Student: The target is an MmcQ/YjbR family DNA-binding protein from Hyphomicrobiales. What does its binding site offer?

Tutor: Exposed aromatic rings and prolines, bordered by positively charged arginines. All the structures and binding effects here come from computation, not laboratory measurement.

Student: The target sequence is: MMKSRRRPEVPKTVLARLRKACLALPETREEQAWTGTRWRIRKETFAHVLMIADGWPPAYARVAGTDGPACVLTFQSLGPRVDPETFSRAPYFRPLWRPDIVGRILDSDVDCADIAKLLTASYCLLAPKKLVEAVRAGQAADHKTRSQRKKRQ

The starting 70-residue minibinder is: QVELTAEEARLLRDVFKTGEAGPLAKLDPASKERVRRAMIQIVRSAIARGEMSARLEDLADKVMDALDEQ

Modelled complex:
């Protein structure tokens, strides 16, 4: 129950990348959680980033399998149901007291595009249908535009 | 079904009231396991009823951390 002034913060570059991906989604709010930062749509949390350091927070350290330092992202996912092989192995973990949540350990080389896809999917599981439709329509338009761009090498 | 002792139930109610999970760290292992199962059931019930909230998310994390303290 102790607040610790010694806790390392989520690296600023990682936080900035997560913030960009989350705030690109309509009506997203950023909040400080009991530790780390969360992003919400309506009353739901679709992303939460926090640090594990010196075995704290202990429940996260246990399920992630590390005493840290480690930056971890949790998000909503159907992944354990539809692709259990991928989401049951590193860098993924399960905070089992939260049955609809997947955790992922982030390293310094994490691909922001992959993370953005996971965060968008999490958002779409929780957001009102009309917002989900808007997000998916924007994704289809972006994919079509990108596919039209010629690549020669 | 999870059955808590009167003391365990009081301690968990106090956590919900105050937001402070630290007293749970001192429970014996059997009591910790019962409280862990109760908290998981509370979270599952809240999800099923559409009543999960940021406060409950934070409390669940804090409870699990307190129960896992050395």
């Amino acid at each position: 129950m102790m607040k610790s002034r010694r806790r390392p913060e989520v690296p600023k570059t990682v936080l900035a990348r997560l913030r960009k991906a989350c705030l690109a989604l309509p009506e997203t709010r950023e909040e400080q959680a009991w530790t780390g930062t969360r992003w919400r749509i309506r009353k739901e949390t679709f992303a939460h980033v926090l640090m594990i350091a010196d075995g704290w927070p202990p429940a996260y350290a246990r399920v992630a399998g590390t005493d840290g330092p480690a930056c971890v992202l949790t998000f909503q996912s159907l992944g354990p149901r539809v692709d259990p092989e991928t989401f049951s192995r590193a860098p993924y973990f399960r905070p089992l007291w939260r049955p609809d949540i997947v955790g992922r350990i982030l390293d310094s080389d994490v691909d922001c595009a992959d993370i953005a896809k996971l965060l968008t999917a999490s958002y779409c599981l929780l957001a009102p249908k009309k917002l989900v439709e808007a997000v998916r329509a924007g994704q289809a338009a972006d994919h079509k535009t990108r596919s039209q761009r010629k690549k020669r090498q | 079904q999870v059955e808590l002792t009167a003391e365990e139930a009081r301690l968990l109610r106090d956590v919900f009231k105050t937001g402070e999970a630290g007293p749970l760290a001192k429970l014996d292992p059997a009591s910790k396991e019962r409280v862990r199962r109760a908290m998981i059931q509370i979270v599952r019930s809240a999800i099923a009823r559409g009543e999960m909230s940021a406060r409950l998310e934070d409390l669940a994390d804090k409870v699990m951390d307190a129960l896992d303290e050395q």

How do they meet?

Tutor: Mainly through the binder's acidic fourth helix, which lies against target Trp34, Tyr60 and Trp97 and pairs with target Arg38, Arg62 and Arg98. Helix 3 adds hydrophobic contacts.

Student: What does K17R/D68L do to target engagement?

Tutor: It is predicted to weaken it greatly. Binder Lys17, in helix 1, has no steady partner, while Asp68, in helix 4, rests against target Pro58 and Ala59 and forms a salt bridge with Arg62. Leucine cannot keep that bridge, but the mutant has no reliable placement, and neither swap can be blamed alone.

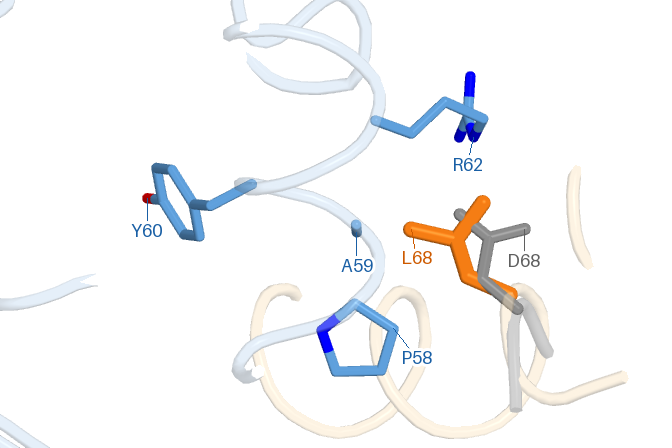
D68L overlaid on the earlier pose near target Pro58, Ala59 and Arg62, with the old side chain gray, the new one orange and target residues blue. Only one of the repeated predictions is pictured each time, with dashes for its possible hydrogen bonds; the text follows the consensus of the predictions, so the two can differ.

Student: Is the D61N mutant predicted to be the better binder?

Tutor: No, predicted far worse, with no convincing complex. Binder Asp61, midway along helix 4, hydrogen-bonds to target Trp34, Tyr60 and Trp97. Asparagine replaces an accepting oxygen with a donor group, which may mismatch those partners.

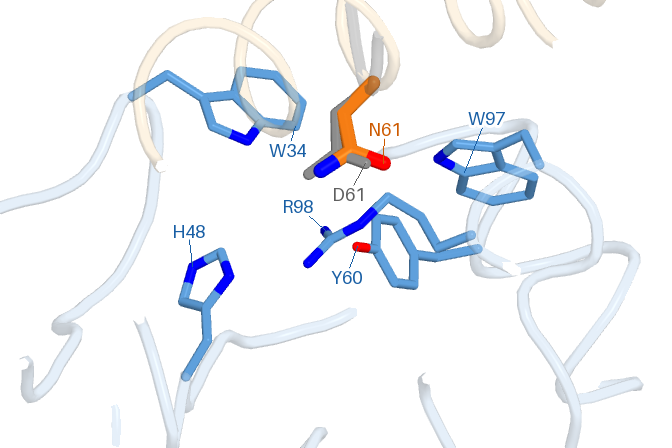
D61N overlaid on the earlier pose among target Trp34, Tyr60 and Trp97.

Student: Is complex formation favoured or disfavoured by V43Y?

Tutor: Strongly disfavoured in the prediction. Binder Val43, in helix 3, only grazes target Trp97 and Pro99. Tyrosine may be too bulky there, though the mutant's position is too uncertain to tell.

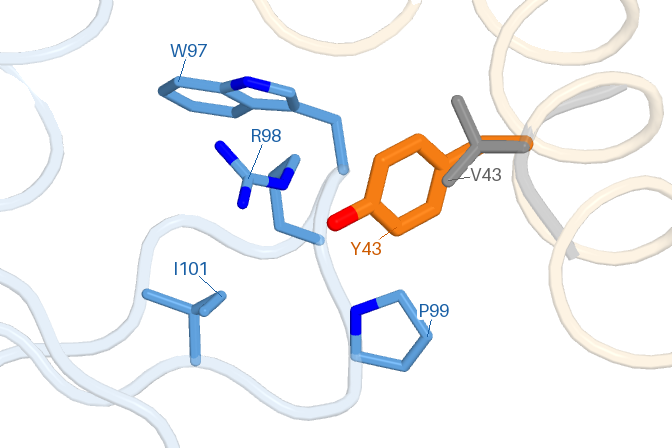
V43Y overlaid on the earlier pose beside target Trp97 and Pro99.

Student: Could E57D/D61I boost predicted binding?

Tutor: No, it is predicted to reduce binding sharply, leaving no dependable pose. Binder Glu57, in helix 4, hydrogen-bonds to target Thr45 and pairs with Arg98. Aspartate shortens its reach, while isoleucine at binder position 61 cannot make Asp61's hydrogen bonds. This mutant doesn't separate those effects.

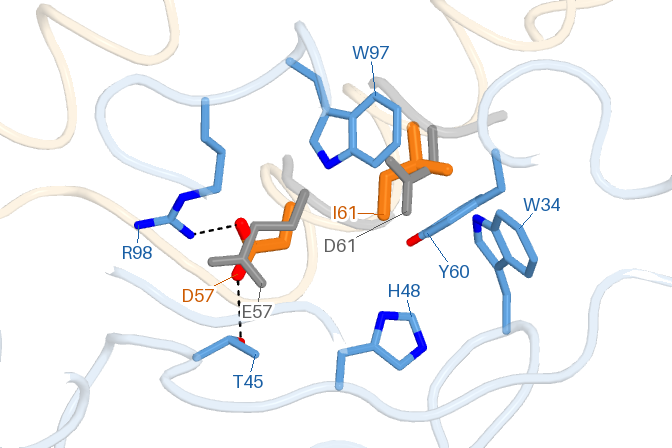
E57D/D61I with target Trp34, Thr45, Tyr60, Trp97 and Arg98.

Student: Is binding impaired by E57Q?

Tutor: Yes, predicted to be badly impaired, with no settled placement. Glutamine keeps binder Glu57's length and can still hydrogen-bond, so the negative charge seems important beside the target's arginines.

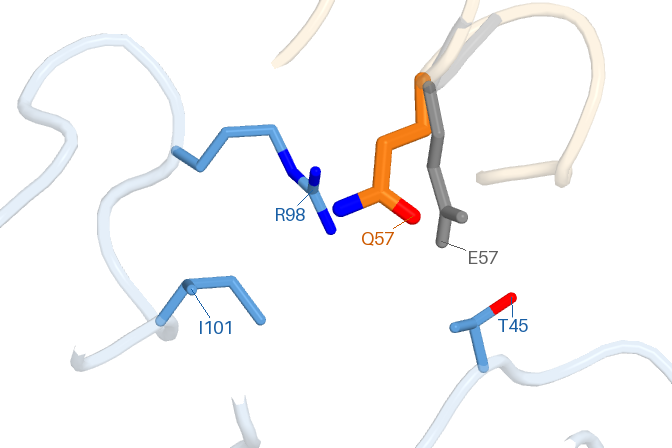
E57Q overlaid on the earlier pose near target Thr45 and Arg98.

Student: By your best estimate, does E20D strengthen, weaken or preserve binding?

Tutor: Weakens it greatly, by this computed estimate. Binder Glu20 sits in a loop without lasting target contact, so the contacts don't explain why a shorter acid loses a credible complex.

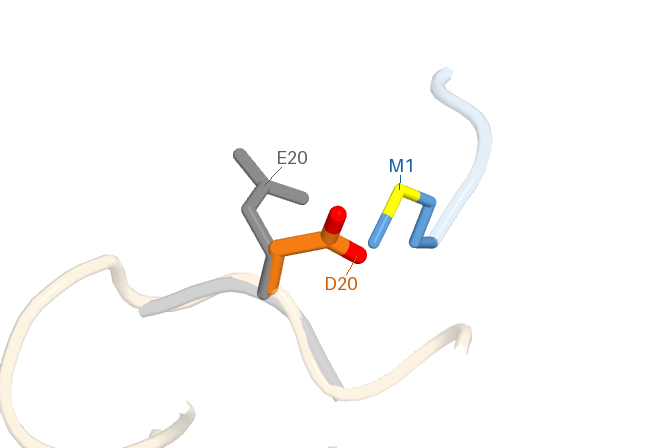
E20D overlaid on the earlier pose with target Met1.

Student: Predict the consequence of D68F for engagement.

Tutor: Much weaker engagement is expected, with no clear docking. Phenylalanine might cover target Pro58 and Ala59, but it gives up binder Asp68's salt bridge to target Arg62. Charge appears more useful here than hydrophobic bulk.

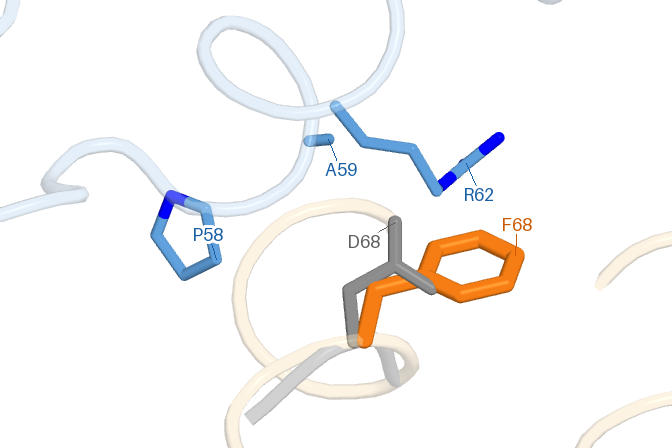
D68F overlaid on the earlier pose beside target Pro58, Ala59 and Arg62.

Student: Is R44H/Q70N predicted to bind better?

Tutor: No, predicted far worse, and its placement is uncertain. Binder Arg44, in helix 3, just brushes target Pro99, and the binder's terminal Gln70 has no steady partner. Such sparse contacts explain little.

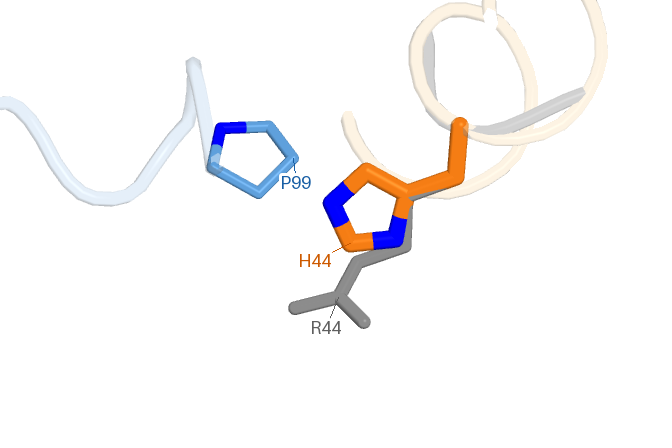
R44H overlaid on the earlier pose near target Pro99.

Student: Does E57Y favour or disfavour the complex?

Tutor: It is predicted to disfavour it heavily, with no trustworthy arrangement. A large neutral ring replaces the binder's acid beside target Thr45 and Arg98. As with glutamine, lost charge is a plausible cause, perhaps with crowding too.

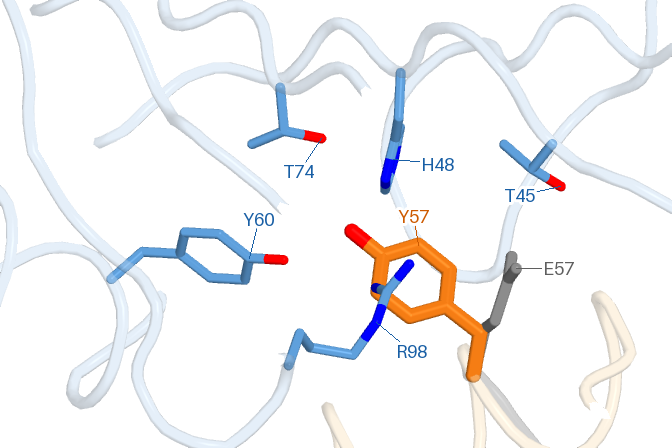
E57Y overlaid on the earlier pose near target Thr45, His48 and Arg98.

Student: Could M64I boost modelled binding?

Tutor: No, it is expected to reduce binding greatly, and no firm pose emerges. Binder Met64, in helix 4, lies against target Trp97. Isoleucine is also hydrophobic, but its shorter, branched shape may not follow the ring as flexible methionine does.

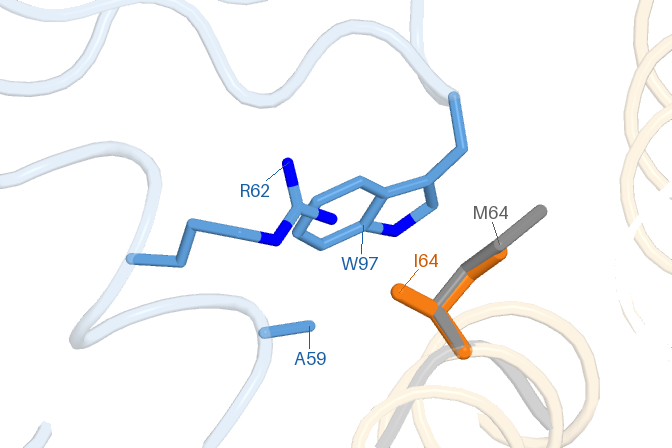
M64I overlaid on the earlier pose beside target Ala59, Arg62 and Trp97.

Student: Does A60M impair binding?

Tutor: Yes, severely in the prediction, which cannot place the mutant reliably. Binder Ala60, in helix 4, lightly touches target Trp97. There may be room only for a small side chain.

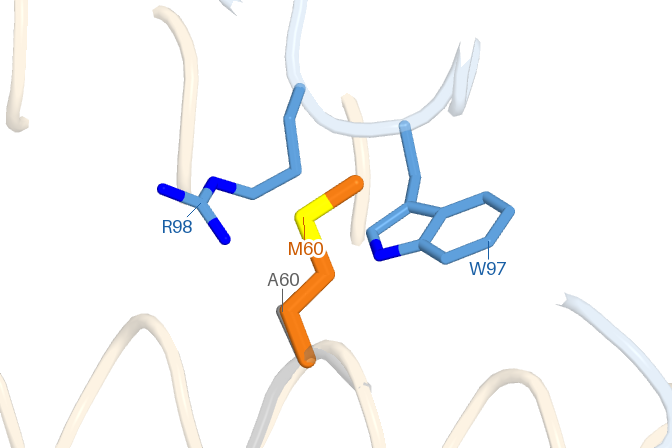
A60M overlaid on the earlier pose near target Trp97 and Arg98.

Student: Would you estimate that M64D strengthens, weakens or preserves binding?

Tutor: Weakens it greatly, by this prediction, leaving no well-defined complex. Aspartate puts a short, charged group where binder Met64 covers target Trp97, probably sacrificing hydrophobic packing. The starting sequence remains the best design so far.

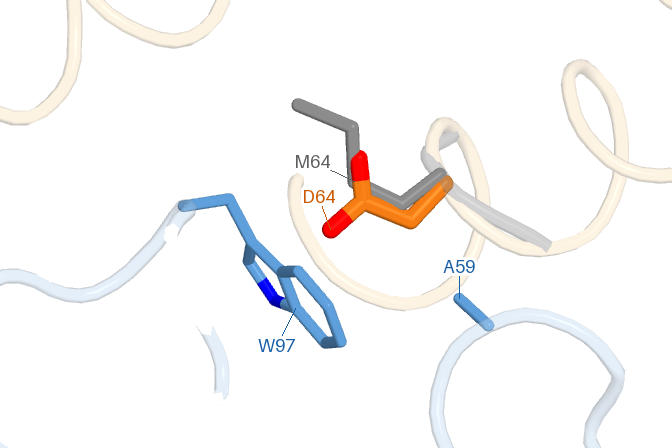
M64D overlaid on the earlier pose beside target Ala59 and Trp97.

Student: What consequence does G22A have for engagement?

Tutor: Stronger engagement is predicted, making this the best design so far. Binder position 22, in helix 2, has no steady target contact before or after. Alanine may stabilise that helix better than flexible glycine. The contacts don't explain the gain, since binder Glu57 actually loses its bridge to target Arg98.

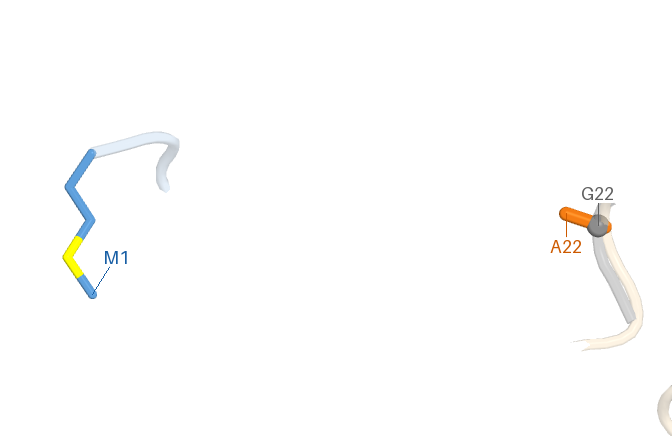
G22A with target Met1.

Student: On top of G22A, is D61I/D65S predicted to be the better binder?

Tutor: Yes, predicted better, and both swaps are kept. Binder Ile61 trades aspartate's hydrogen bonds for packing against target Trp34, Tyr60 and Trp97, plausibly avoiding the cost of burying a charge. A helical turn along, binder Ser65 keeps Asp65's contact with target Pro58 and its hydrogen bond to the Ala59 backbone, but leaves Pro57.

Elsewhere, binder Glu57 gains a bridge to target Arg38, while binder Ile47, Glu57 and Asp68 lose packing against target Pro99, Arg98 and Ala59, respectively. Neither swap earns sole credit, and D61I fares poorly alongside E57D, so context seems to matter.

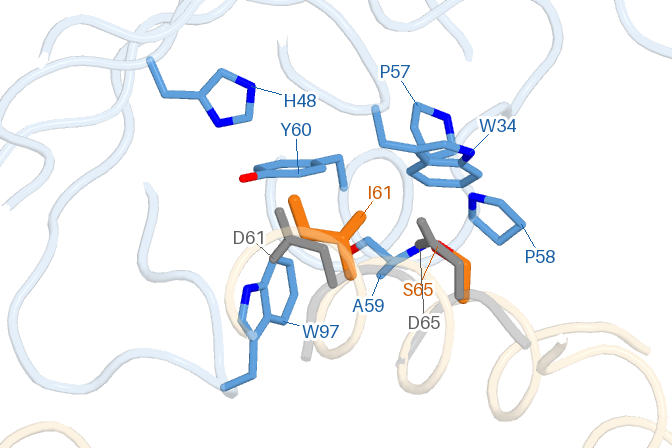
D61I/D65S among target Trp34, Pro58, Ala59, Tyr60 and Trp97.

Student: Is complex formation favoured or disfavoured by adding A54L/D68S?

Tutor: Predicted to be strongly disfavoured against the best design so far. Binder Ala54, in helix 4, skims target Glu31, Arg38 and Arg40, whereas leucine presses against Arg40 and Lys43. Binder Ser68 still touches target Pro58 but loses the Arg62 bridge.

Other contacts shift too. Binder Ile40 leaves target Trp97, binder Asp58 loses its hydrogen bond to target Trp34's backbone, binder Glu57 switches from target Arg38 to Arg98, and binder Ile47 regains target Pro99. Lost charge would fit the other position 68 mutants, but A54L could contribute.

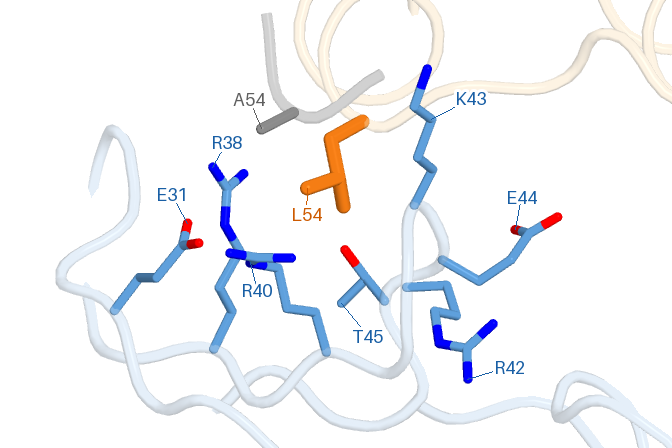
A54L near target Glu31, Arg38, Arg40 and Lys43.

Student: Could R36I boost predicted binding?

Tutor: No, it is predicted to reduce binding sharply, with no reliable complex. Binder Arg36, in helix 3, sits near target Arg62, so removing its charge might be expected to ease repulsion. The contacts don't explain the loss.

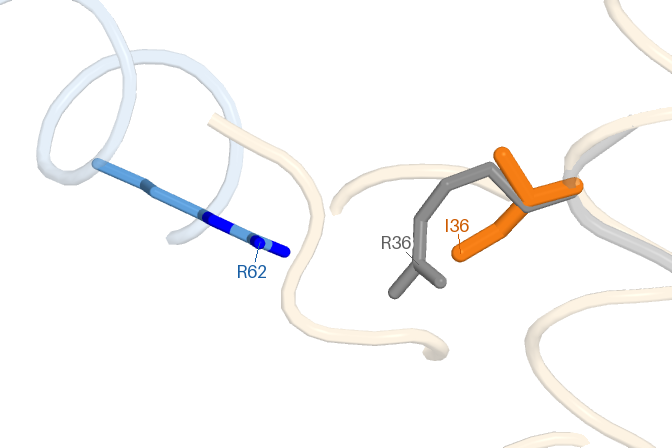
R36I overlaid on the earlier pose near target Arg62.

Student: Which design is best overall?

Tutor: G22A/D61I/D65S, predicted to be far better than the start, with a confidently modelled interface. Its sequence is: QVELTAEEARLLRDVFKTGEAAPLAKLDPASKERVRRAMIQIVRSAIARGEMSARLEDLAIKVMSALDEQ

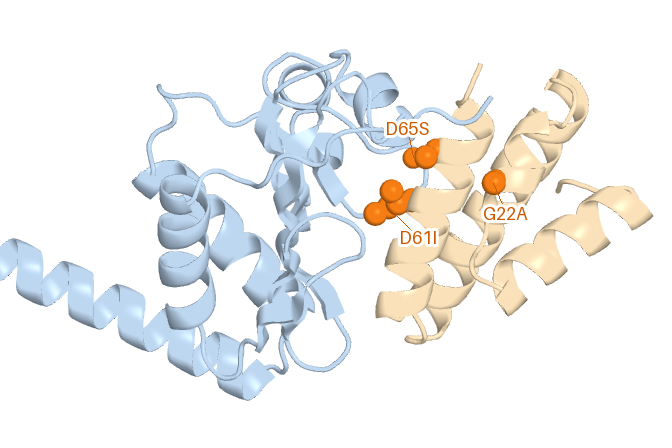
The final complex, with the target pale blue, the binder pale orange and the G22A/D61I/D65S side chains as orange spheres.

Student: So what does this target want from a binder?

Tutor: The predictions favour a hydrophobic centre flanked by acids. Binder Ile61 sits among target Trp34, Tyr60 and Trp97, favoured together with a small polar Ser65 that bonds to target Ala59's backbone. Binder Ile40 and flexible Met64 cover target Trp97, and binder Lys62 lies against target Trp34. At one end, binder Glu57 pairs with target Arg38 and Arg40, and binder Asp58 also reaches Arg38. At the other, binder Asp68 pairs with target Arg62.

Within the binder, they also favour alanine at 22 and keeping Glu20 and Arg36, for reasons the contacts don't reveal. They argue against neutralising 57 or 68, adding bulk at 43 or 60, asparagine at 61, and isoleucine or aspartate at 64.